Mutations in a minibinder designed against sporulation protein YabP

The target is sporulation protein YabP from a Clostridiales bacterium.

Target sequence: MNTENIKEHSISLKDRSKAALSGILSIDGFDENNIVMRTCNGGLTIQGSGLHIDRFDSVTGDMTISGTVDAIVYFEVRKSGKKTLFGGKRG

Starting minibinder: GIVIERVDENTLIKRIPPEEQKRPIYLIPPFEEDGIRYRPEAREIIRQEDGTLVITFELERLN

The predicted pose of the binder on its target:
Amino acid sequence: MNTENIKEHSISLKDRSKAALSGILSIDGFDENNIVMRTCNGGLTIQGSGLHIDRFDSVTGDMTISGTVDAIVYFEVRKSGKKTLFGGKRG
Amino acid sequence: GIVIERVDENTLIKRIPPEEQKRPIYLIPPFEEDGIRYRPEAREIIRQEDGTLVITFELERLN
């Protein structure tokens, strides 16, 4: 996978319900409440309700999301990390 | 149910119908086959009109 063309990251959020994102390199996981991904500017989690990914293309780095957005949270991604944001979940 | 199909040496497709999307949806973790380690990376996600998620993975060889 060649990502040399993806150097800028942006989020355009309208009405807390539609988001157009750029600079998305990969997706770690997602459900209706959390979308966890990697951007060229670090890790990104979008939190909310009724969330769904409508389209994603790793070559262009473009993504569209619909639902209700409650939070947009960036996090640091450790090199060769063994942690996942979903891996520590307990019932 | 969820269907995973190998469409060529470097491509997997995962189809997730709407009723299977009520749990956390994890992508495909790295795996090993015949001594070769692969990392599936989502290349494309498309939500179809019936709500089915179609995820196209590209396999990256790690070793």
């Amino acid at each position: 996978m060649n990502t040399e063309n993806i150097k800028e990251h942006s989020i355009s959020l309208k009405d807390r319900s539609k988001a157009a994102l750029s600079g998305i390199l990969s997706i770690d996981g997602f459900d209706e409440n959390n979308i966890v991904m990697r951007t060229c500017n670090g890790g990104l989690t979008i939190q909310g309700s009724g969330l769904h990914i409508d389209r994603f293309d790793s070559v262009t780095g473009d993504m569209t999301i619909s639902g209700t957005v409650d939070a947009i949270v960036y996090f640091e991604v450790r090199k060769s990390g063994k942690k996942t944001l979903f891996g520590g979940k307990r019932g | 149910g969820i269907v995973i199909e190998r469409v060529d040496e470097n491509t997997l497709i995962k189809r997730i119908p709407p009723e299977e999307q009520k749990r956390p949806i994890y992508l495909i973790p790295p795996f090993e086959e015949d001594g070769i380690r692969y990392r599936p990376e989502a290349r494309e996600i498309i939500r179809q009109e019936d709500g089915t998620l179609v995820i196209t993975f590209e396999l990256e060889r790690l070793n």

All structures and binding effects described here are predicted by computation, and none has been measured.

Trial 1 introduces E44A and I55A into the starting design. Binder E44 lies near the like-charged target D57, and binder I55 rests against target F30. The variant is a poorer predicted binder and cannot be placed reliably on the target. Losing hydrophobic contact with F30 may cost more than removing the repulsion gains. The starting design remains the template for further mutation.

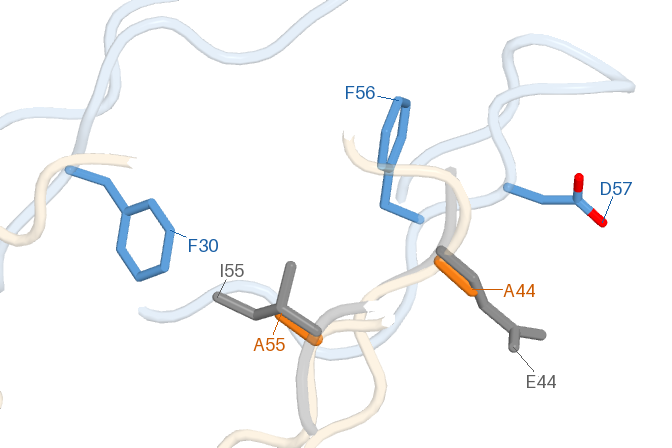
E44A and I55A near target F30, F56 and D57, with old side chains gray, new ones orange and target residues blue. Only one of the repeated predictions is pictured each time, with dashes for its possible hydrogen bonds; some don't hold up in repeat predictions, and the text doesn't count them.

Trial 2 pairs I4T with L53D. Binder I4 has no lasting target contact, while L53 packs against target F30. Predicted affinity increases greatly, and this variant becomes the template. T4 stays out of contact, but binder D53 hydrogen-bonds to and lies against target H52. The pose shifts: binder Y26 gains a hydrogen bond to H52 and contact with F30, while binder I25 and R47 lose packing on target F30 and D54, respectively. The polar contacts around H52 may help, although neither mutation is tested alone.

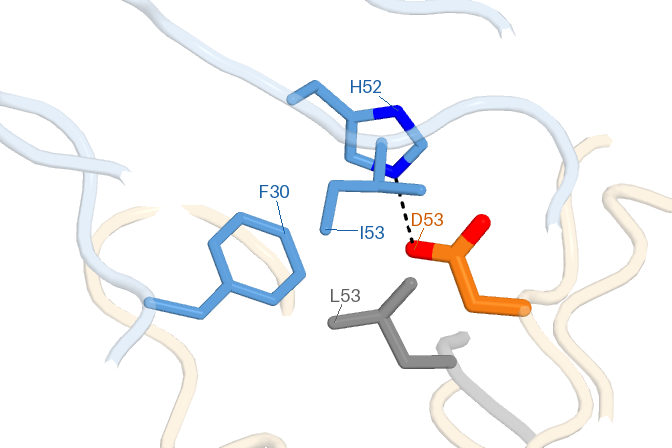
L53D beside target F30, H52 and I53.

Trial 3 combines Y26P, P40A and R43I in the binder. Y26 contacts target F30 and H52, P40 has no regular partner, and R43 bonds through its backbone to target S58. Predicted binding is much weaker, with no dependable pose, and the template is unchanged. Proline removes the aromatic ring and hydroxyl at position 26 and constrains the loop, one plausible cause among the three changes.

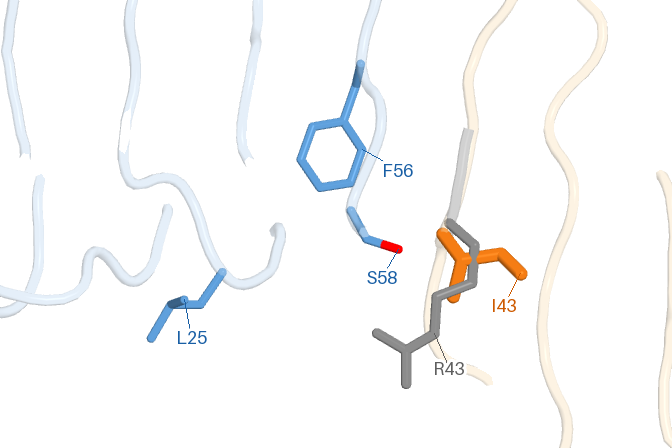
R43I with target L25, F56 and S58.

Trial 4 makes the single mutation I28H, at a binder loop position with no persistent target contact. The variant underperforms by a wide margin in silico and is set aside. H28 finds no partner either, and the only addition is binder P24 against target D31. These contacts do not explain the drop.

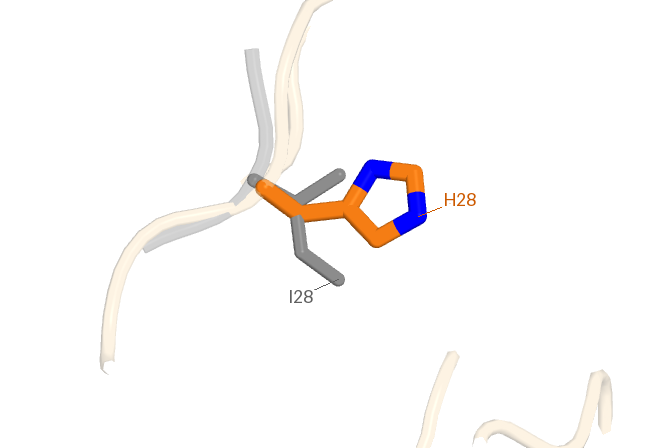
I28H, with the earlier binder overlaid on the new pose and no target residue near enough to draw.

Trial 5 applies G1P and D53L. Binder G1 makes no stable contact, and D53 hydrogen-bonds to target H52. Predicted affinity decreases, so the template stays. P1 gains no partner, and L53 returns to target F30. In the shifted pose, binder I25 regains packing and a backbone hydrogen bond with F30, but binder Y26 loses its contacts with F30 and its bond to H52. The exchange appears unfavorable in this setting, though G1P may contribute.

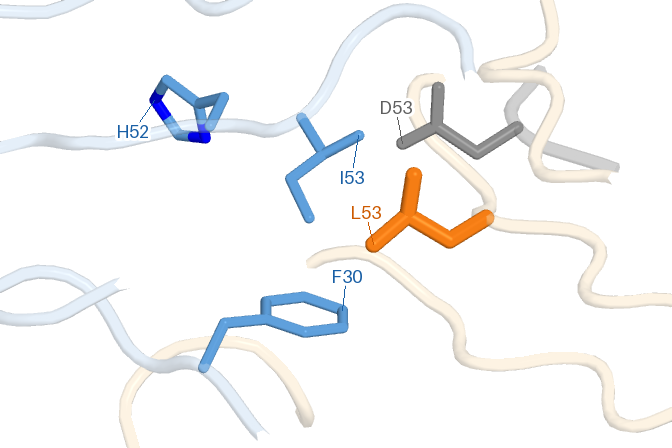
D53L next to target F30, H52 and I53.

Trial 6 tests E33I on the binder's third strand, where the glutamate has no consistent contact with the target. The result is a much poorer predicted binder, which is not kept. The isoleucine also makes no steady contact, so any explanation probably lies outside the direct interface.

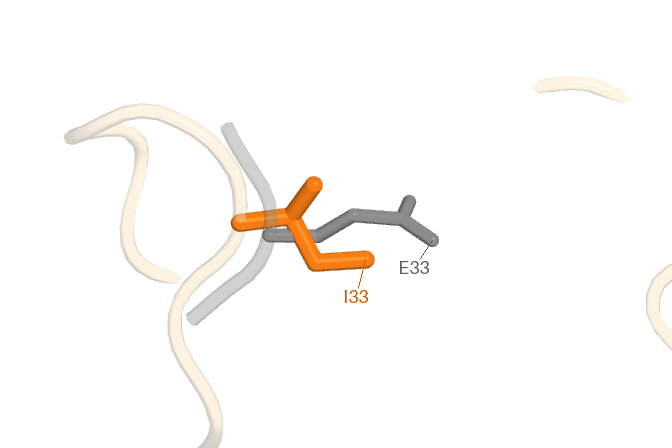
E33I, with the earlier binder superimposed on the new pose and no target residue within drawing range.

Trial 7 alters the binder's fourth strand with R43Q, E44D and R47W. R43 bonds through its backbone to target S58, E44 sits near target D57, and R47 hydrogen-bonds to target H52 and pairs with the backbone of target D54. Predicted binding weakens sharply, no reliable complex emerges, and the template is retained. Removing both arginines while keeping an acid at position 44 may suit this aspartate-bearing target strand poorly.

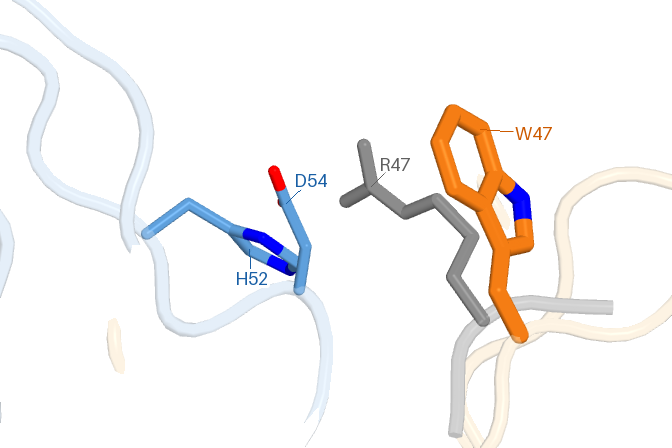
R47W, overlaid on the earlier design's pose, with target H52 and D54.

Trial 8 introduces L27F and A42G. Binder L27 lies against target G29 and F30, and binder A42 grazes target I27 and F56. This variant falls far below the template in silico and is dropped. Its placement is uncertain. The larger ring could crowd the loop, or glycine could loosen the fourth strand.

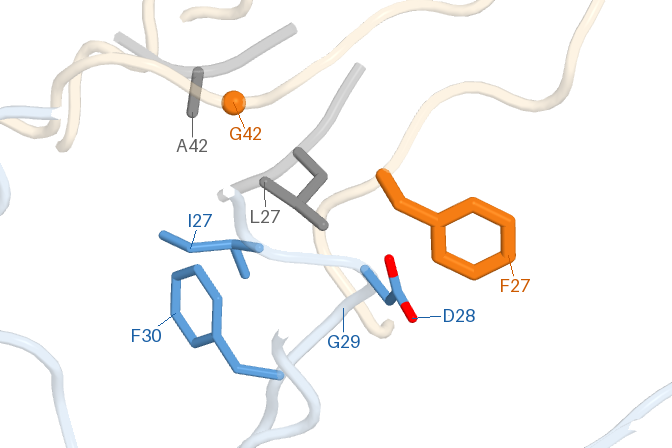
L27F and A42G alongside target I27, D28, G29 and F30.

Trial 9 brings together L27I, E44A and I46V. Binder L27 contacts target G29 and F30, E44 is close to target D57, and I46 only brushes target D54. Predicted affinity decreases greatly, without a trustworthy pose, and the template stands. Branching nearer the backbone may fit position 27 badly. As in trial 1, removing the charge at position 44 is not enough to give a net gain.

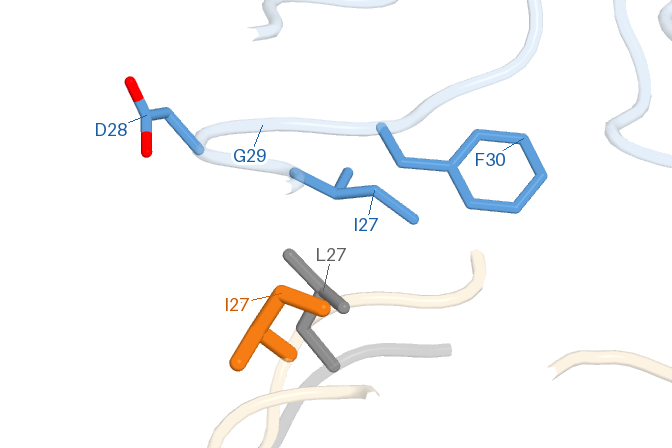
L27I, placed on the earlier design's pose, with target I27, D28, G29 and F30.

Trial 10 comprises R23K, L27V and D53V. Binder R23 skims target E32, L27 rests on target G29 and F30, and D53 bonds to target H52. Predicted binding is weaker, and the mutations are discarded. The pose moves, leaving K23 only marginally in touch with target D31, V27 with target D28 and G29, and V53 with F30. Binder R47 gains a salt bridge to target D54 and binder I25 reaches target F86, but binder Y26 loses its bond to H52. Valine may be too short to pack well at either site.

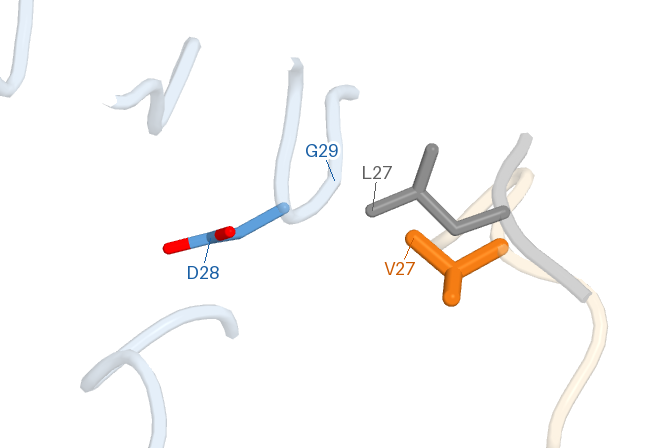
L27V near target D28 and G29, with the earlier binder overlaid on the new pose.

Trial 11 makes K14M on the binder's second strand, where the lysine has no regular target partner. The mutant is a far poorer predicted binder, with no reliable pose, and is not carried forward. No lost contact accounts for this, so an effect on the binder's fold or charge is possible.

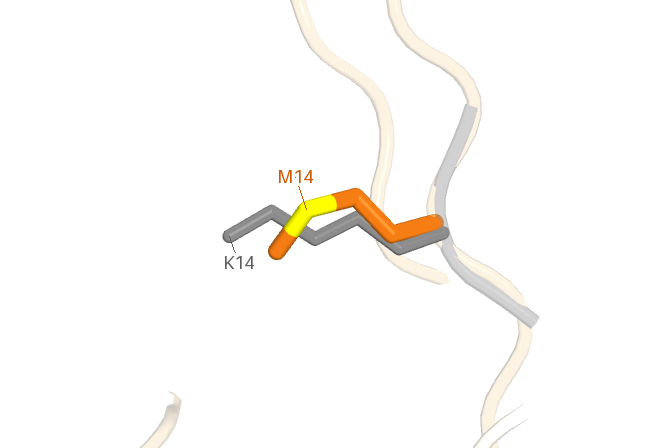
K14M, laid onto the earlier design's pose, with no target residue close enough to show.

Trial 12 combines V7P, I28H and D53L. Binder V7 and I28 lack steady contacts, while D53 bonds to target H52. The variant greatly outperforms the template in silico and replaces it. P7 stays out of contact, H28 hydrogen-bonds to the backbone of target I27 and packs against target D28, and L53 again meets target F30. As the pose shifts, binder I25 and L27 form backbone hydrogen bonds with F30 and D28, respectively, and binder Y26 leaves F30 and H52.

I28H lost alone in trial 4, and D53L lost alongside G1P in trial 5. A reasonable inference is that histidine helps only when the loop is aligned along the target's backbone, a pose that L53 may favor. A contribution from V7P cannot be excluded.

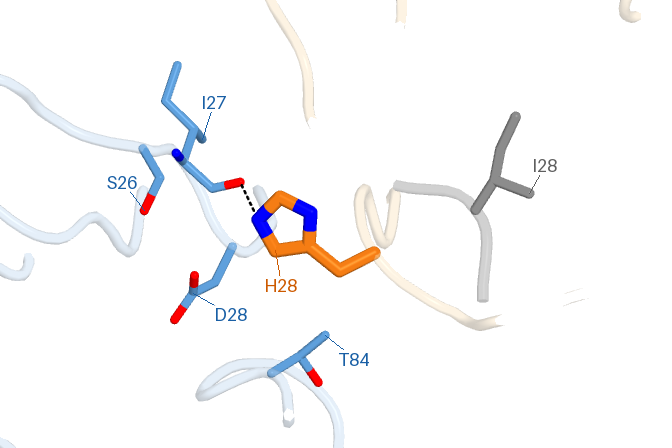
I28H with target S26, I27, D28 and T84, the earlier binder being overlaid on the new pose.

Trial 13 tests R47N. Binder R47 lies against target H52 and D54 and shares a backbone hydrogen bond with D54. Predicted affinity decreases, and the template keeps its arginine. N47 preserves both interactions with D54 but no longer reaches H52. The length of arginine, and perhaps its positive charge, therefore seems to add something beyond backbone pairing.

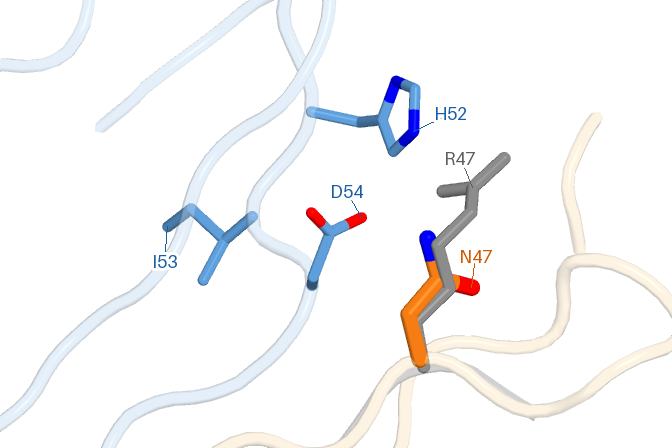
R47N beside target H52, I53 and D54.

Trial 14 introduces Y26E and R47D. Binder Y26 now rests on target F86, and R47 contacts target H52 and D54. The variant is a much poorer predicted binder that cannot be positioned with confidence, and it is set aside. An aromatic contact is sacrificed and an acid is placed near D54, either of which could be costly.

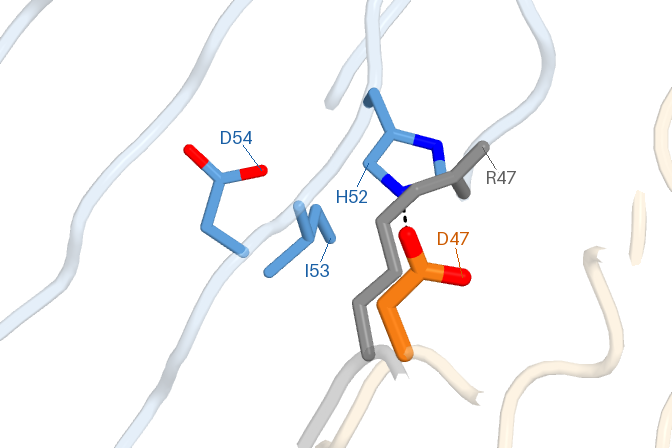
R47D with target H52, I53 and D54.

Trial 15 pairs I25D with A42L. Binder I25 packs against target F30 and bonds to its backbone, while A42 lightly touches target F56 and S58. The variant underperforms in silico, leaving the template in place. L42 packs against target I27 and F56 and bonds through its backbone to S58, but D25 loses contact. The pose shifts, and binder L27 separates from target I27, D28 and F30. New links from binder K22 to target E32 and binder R23 to target D31 apparently do not make up for the displaced loop.

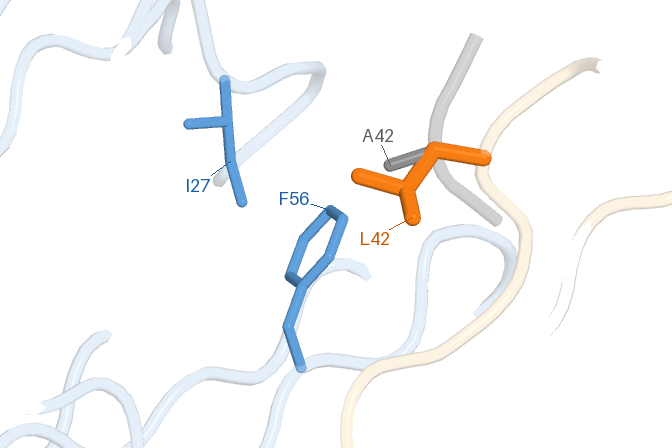
A42L next to target I27 and F56.

Trial 16 changes only binder A42, which is in slight contact with target F56 and S58, through A42N. Predicted binding is far weaker, and alanine is retained. N42 hydrogen-bonds to the backbone of target I27, and binder E44 comes close to the like-charged target D57. A larger polar group may sit poorly beside the hydrophobic I27 and F56, despite the added bond.

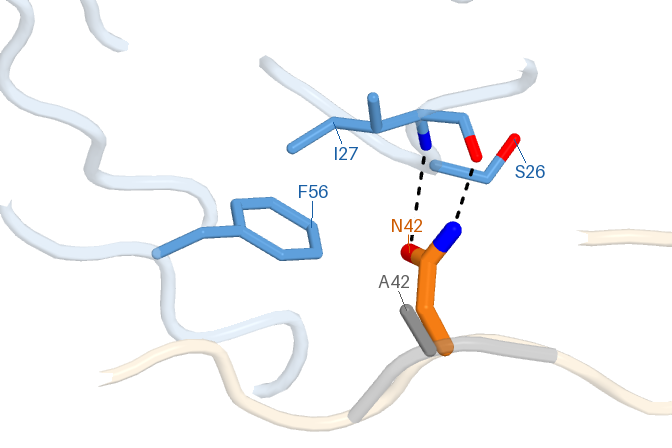
A42N near target S26, I27 and F56.

Trial 17 makes P29Y in the binder's loop, where the proline has no lasting target contact. Predicted affinity increases, and the variant becomes the template. Y29 packs against target K89. The ring probably extends the interface by lying along the lysine's aliphatic chain, although relaxing the proline's constraint could also help.

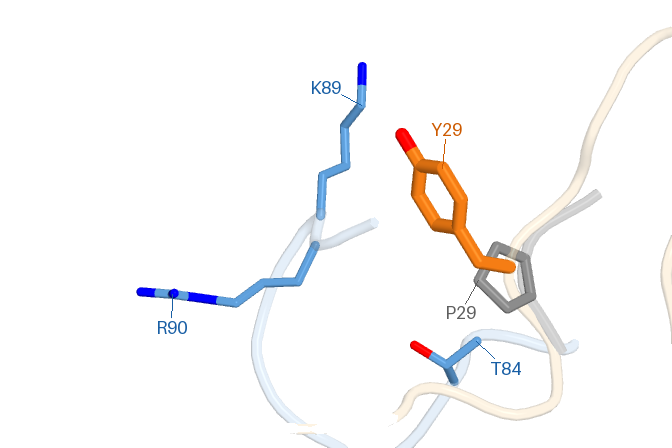
P29Y with target T84, K89 and R90.

Trial 18 tests H28R. Binder H28 hydrogen-bonds to the backbone of target I27 and both bonds to and packs against target D28. Predicted binding is essentially unchanged, and the template keeps histidine. R28 lies against I27 and D28 and forms a salt bridge with D28, but it lacks the bond to the I27 backbone and approaches the positively charged target R38. The gains and costs plausibly cancel.

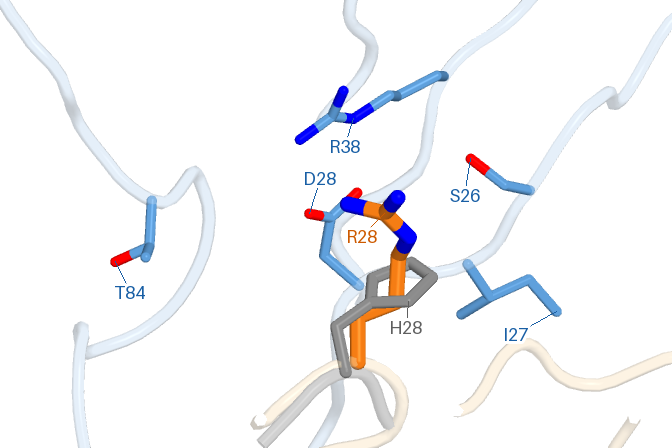
H28R among target S26, I27, D28, R38 and T84.

Trial 19 combines I25L, L27F and Y29F in the binder. I25 contacts target F30, L27 contacts target I27, D28 and F30, and Y29 rests on target K89. Predicted affinity decreases greatly, and the template is kept. L25 preserves the F30 interactions, and F27 keeps its backbone bond to D28 but no longer packs against it. F29 loses K89. These modest losses may contribute, but they do not clearly explain so large a drop.

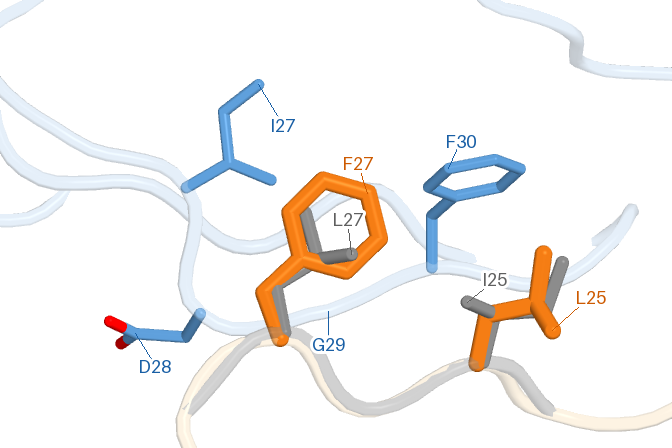
L27F and I25L alongside target I27, D28, G29 and F30.

The best design overall comes from trial 17. It carries I4T, V7P, I28H and P29Y, with leucine restored at position 53. It is a much better predicted binder than the starting design, and its interface is modelled with confidence.

Final minibinder: GIVTERPDENTLIKRIPPEEQKRPIYLHYPFEEDGIRYRPEAREIIRQEDGTLVITFELERLN

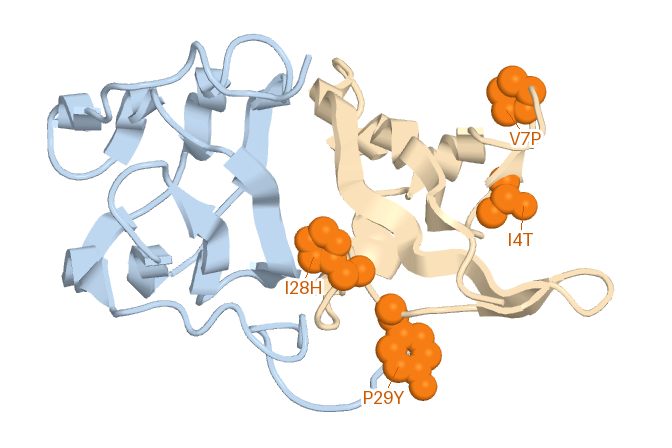
The final complex, with the target pale blue, the binder pale orange and side chains that differ from the start shown as orange spheres.

The predictions favor a binder that pairs with the target's backbone along two stretches. Binder I25 and L27 bond to target F30 and D28, while binder R43, I45 and R47 bond to target S58, F56 and D54. Hydrophobic side chains complete the interface: binder I25, L27 and L53 gather on target F30, and binder I45 meets target I53 and F56. Position 53 depends on context, since aspartate serves in another pose that engages target H52.

Around this core, the predictions favor histidine or arginine at binder position 28 to engage target D28 once the loop is aligned, and a long, basic residue at 47. They favor tyrosine at binder position 29 against target K89, and the best design keeps tyrosine at 26 against target F86, G87 and R90. Alanine is the best residue tried at 42. Variants that replace L27, or put acids at 25, 26 or 47, all fare worse in silico, though always with other mutations present. Binder K14 and E33 are also best left alone, since mutating them greatly weakens predicted binding even though neither steadily touches the target.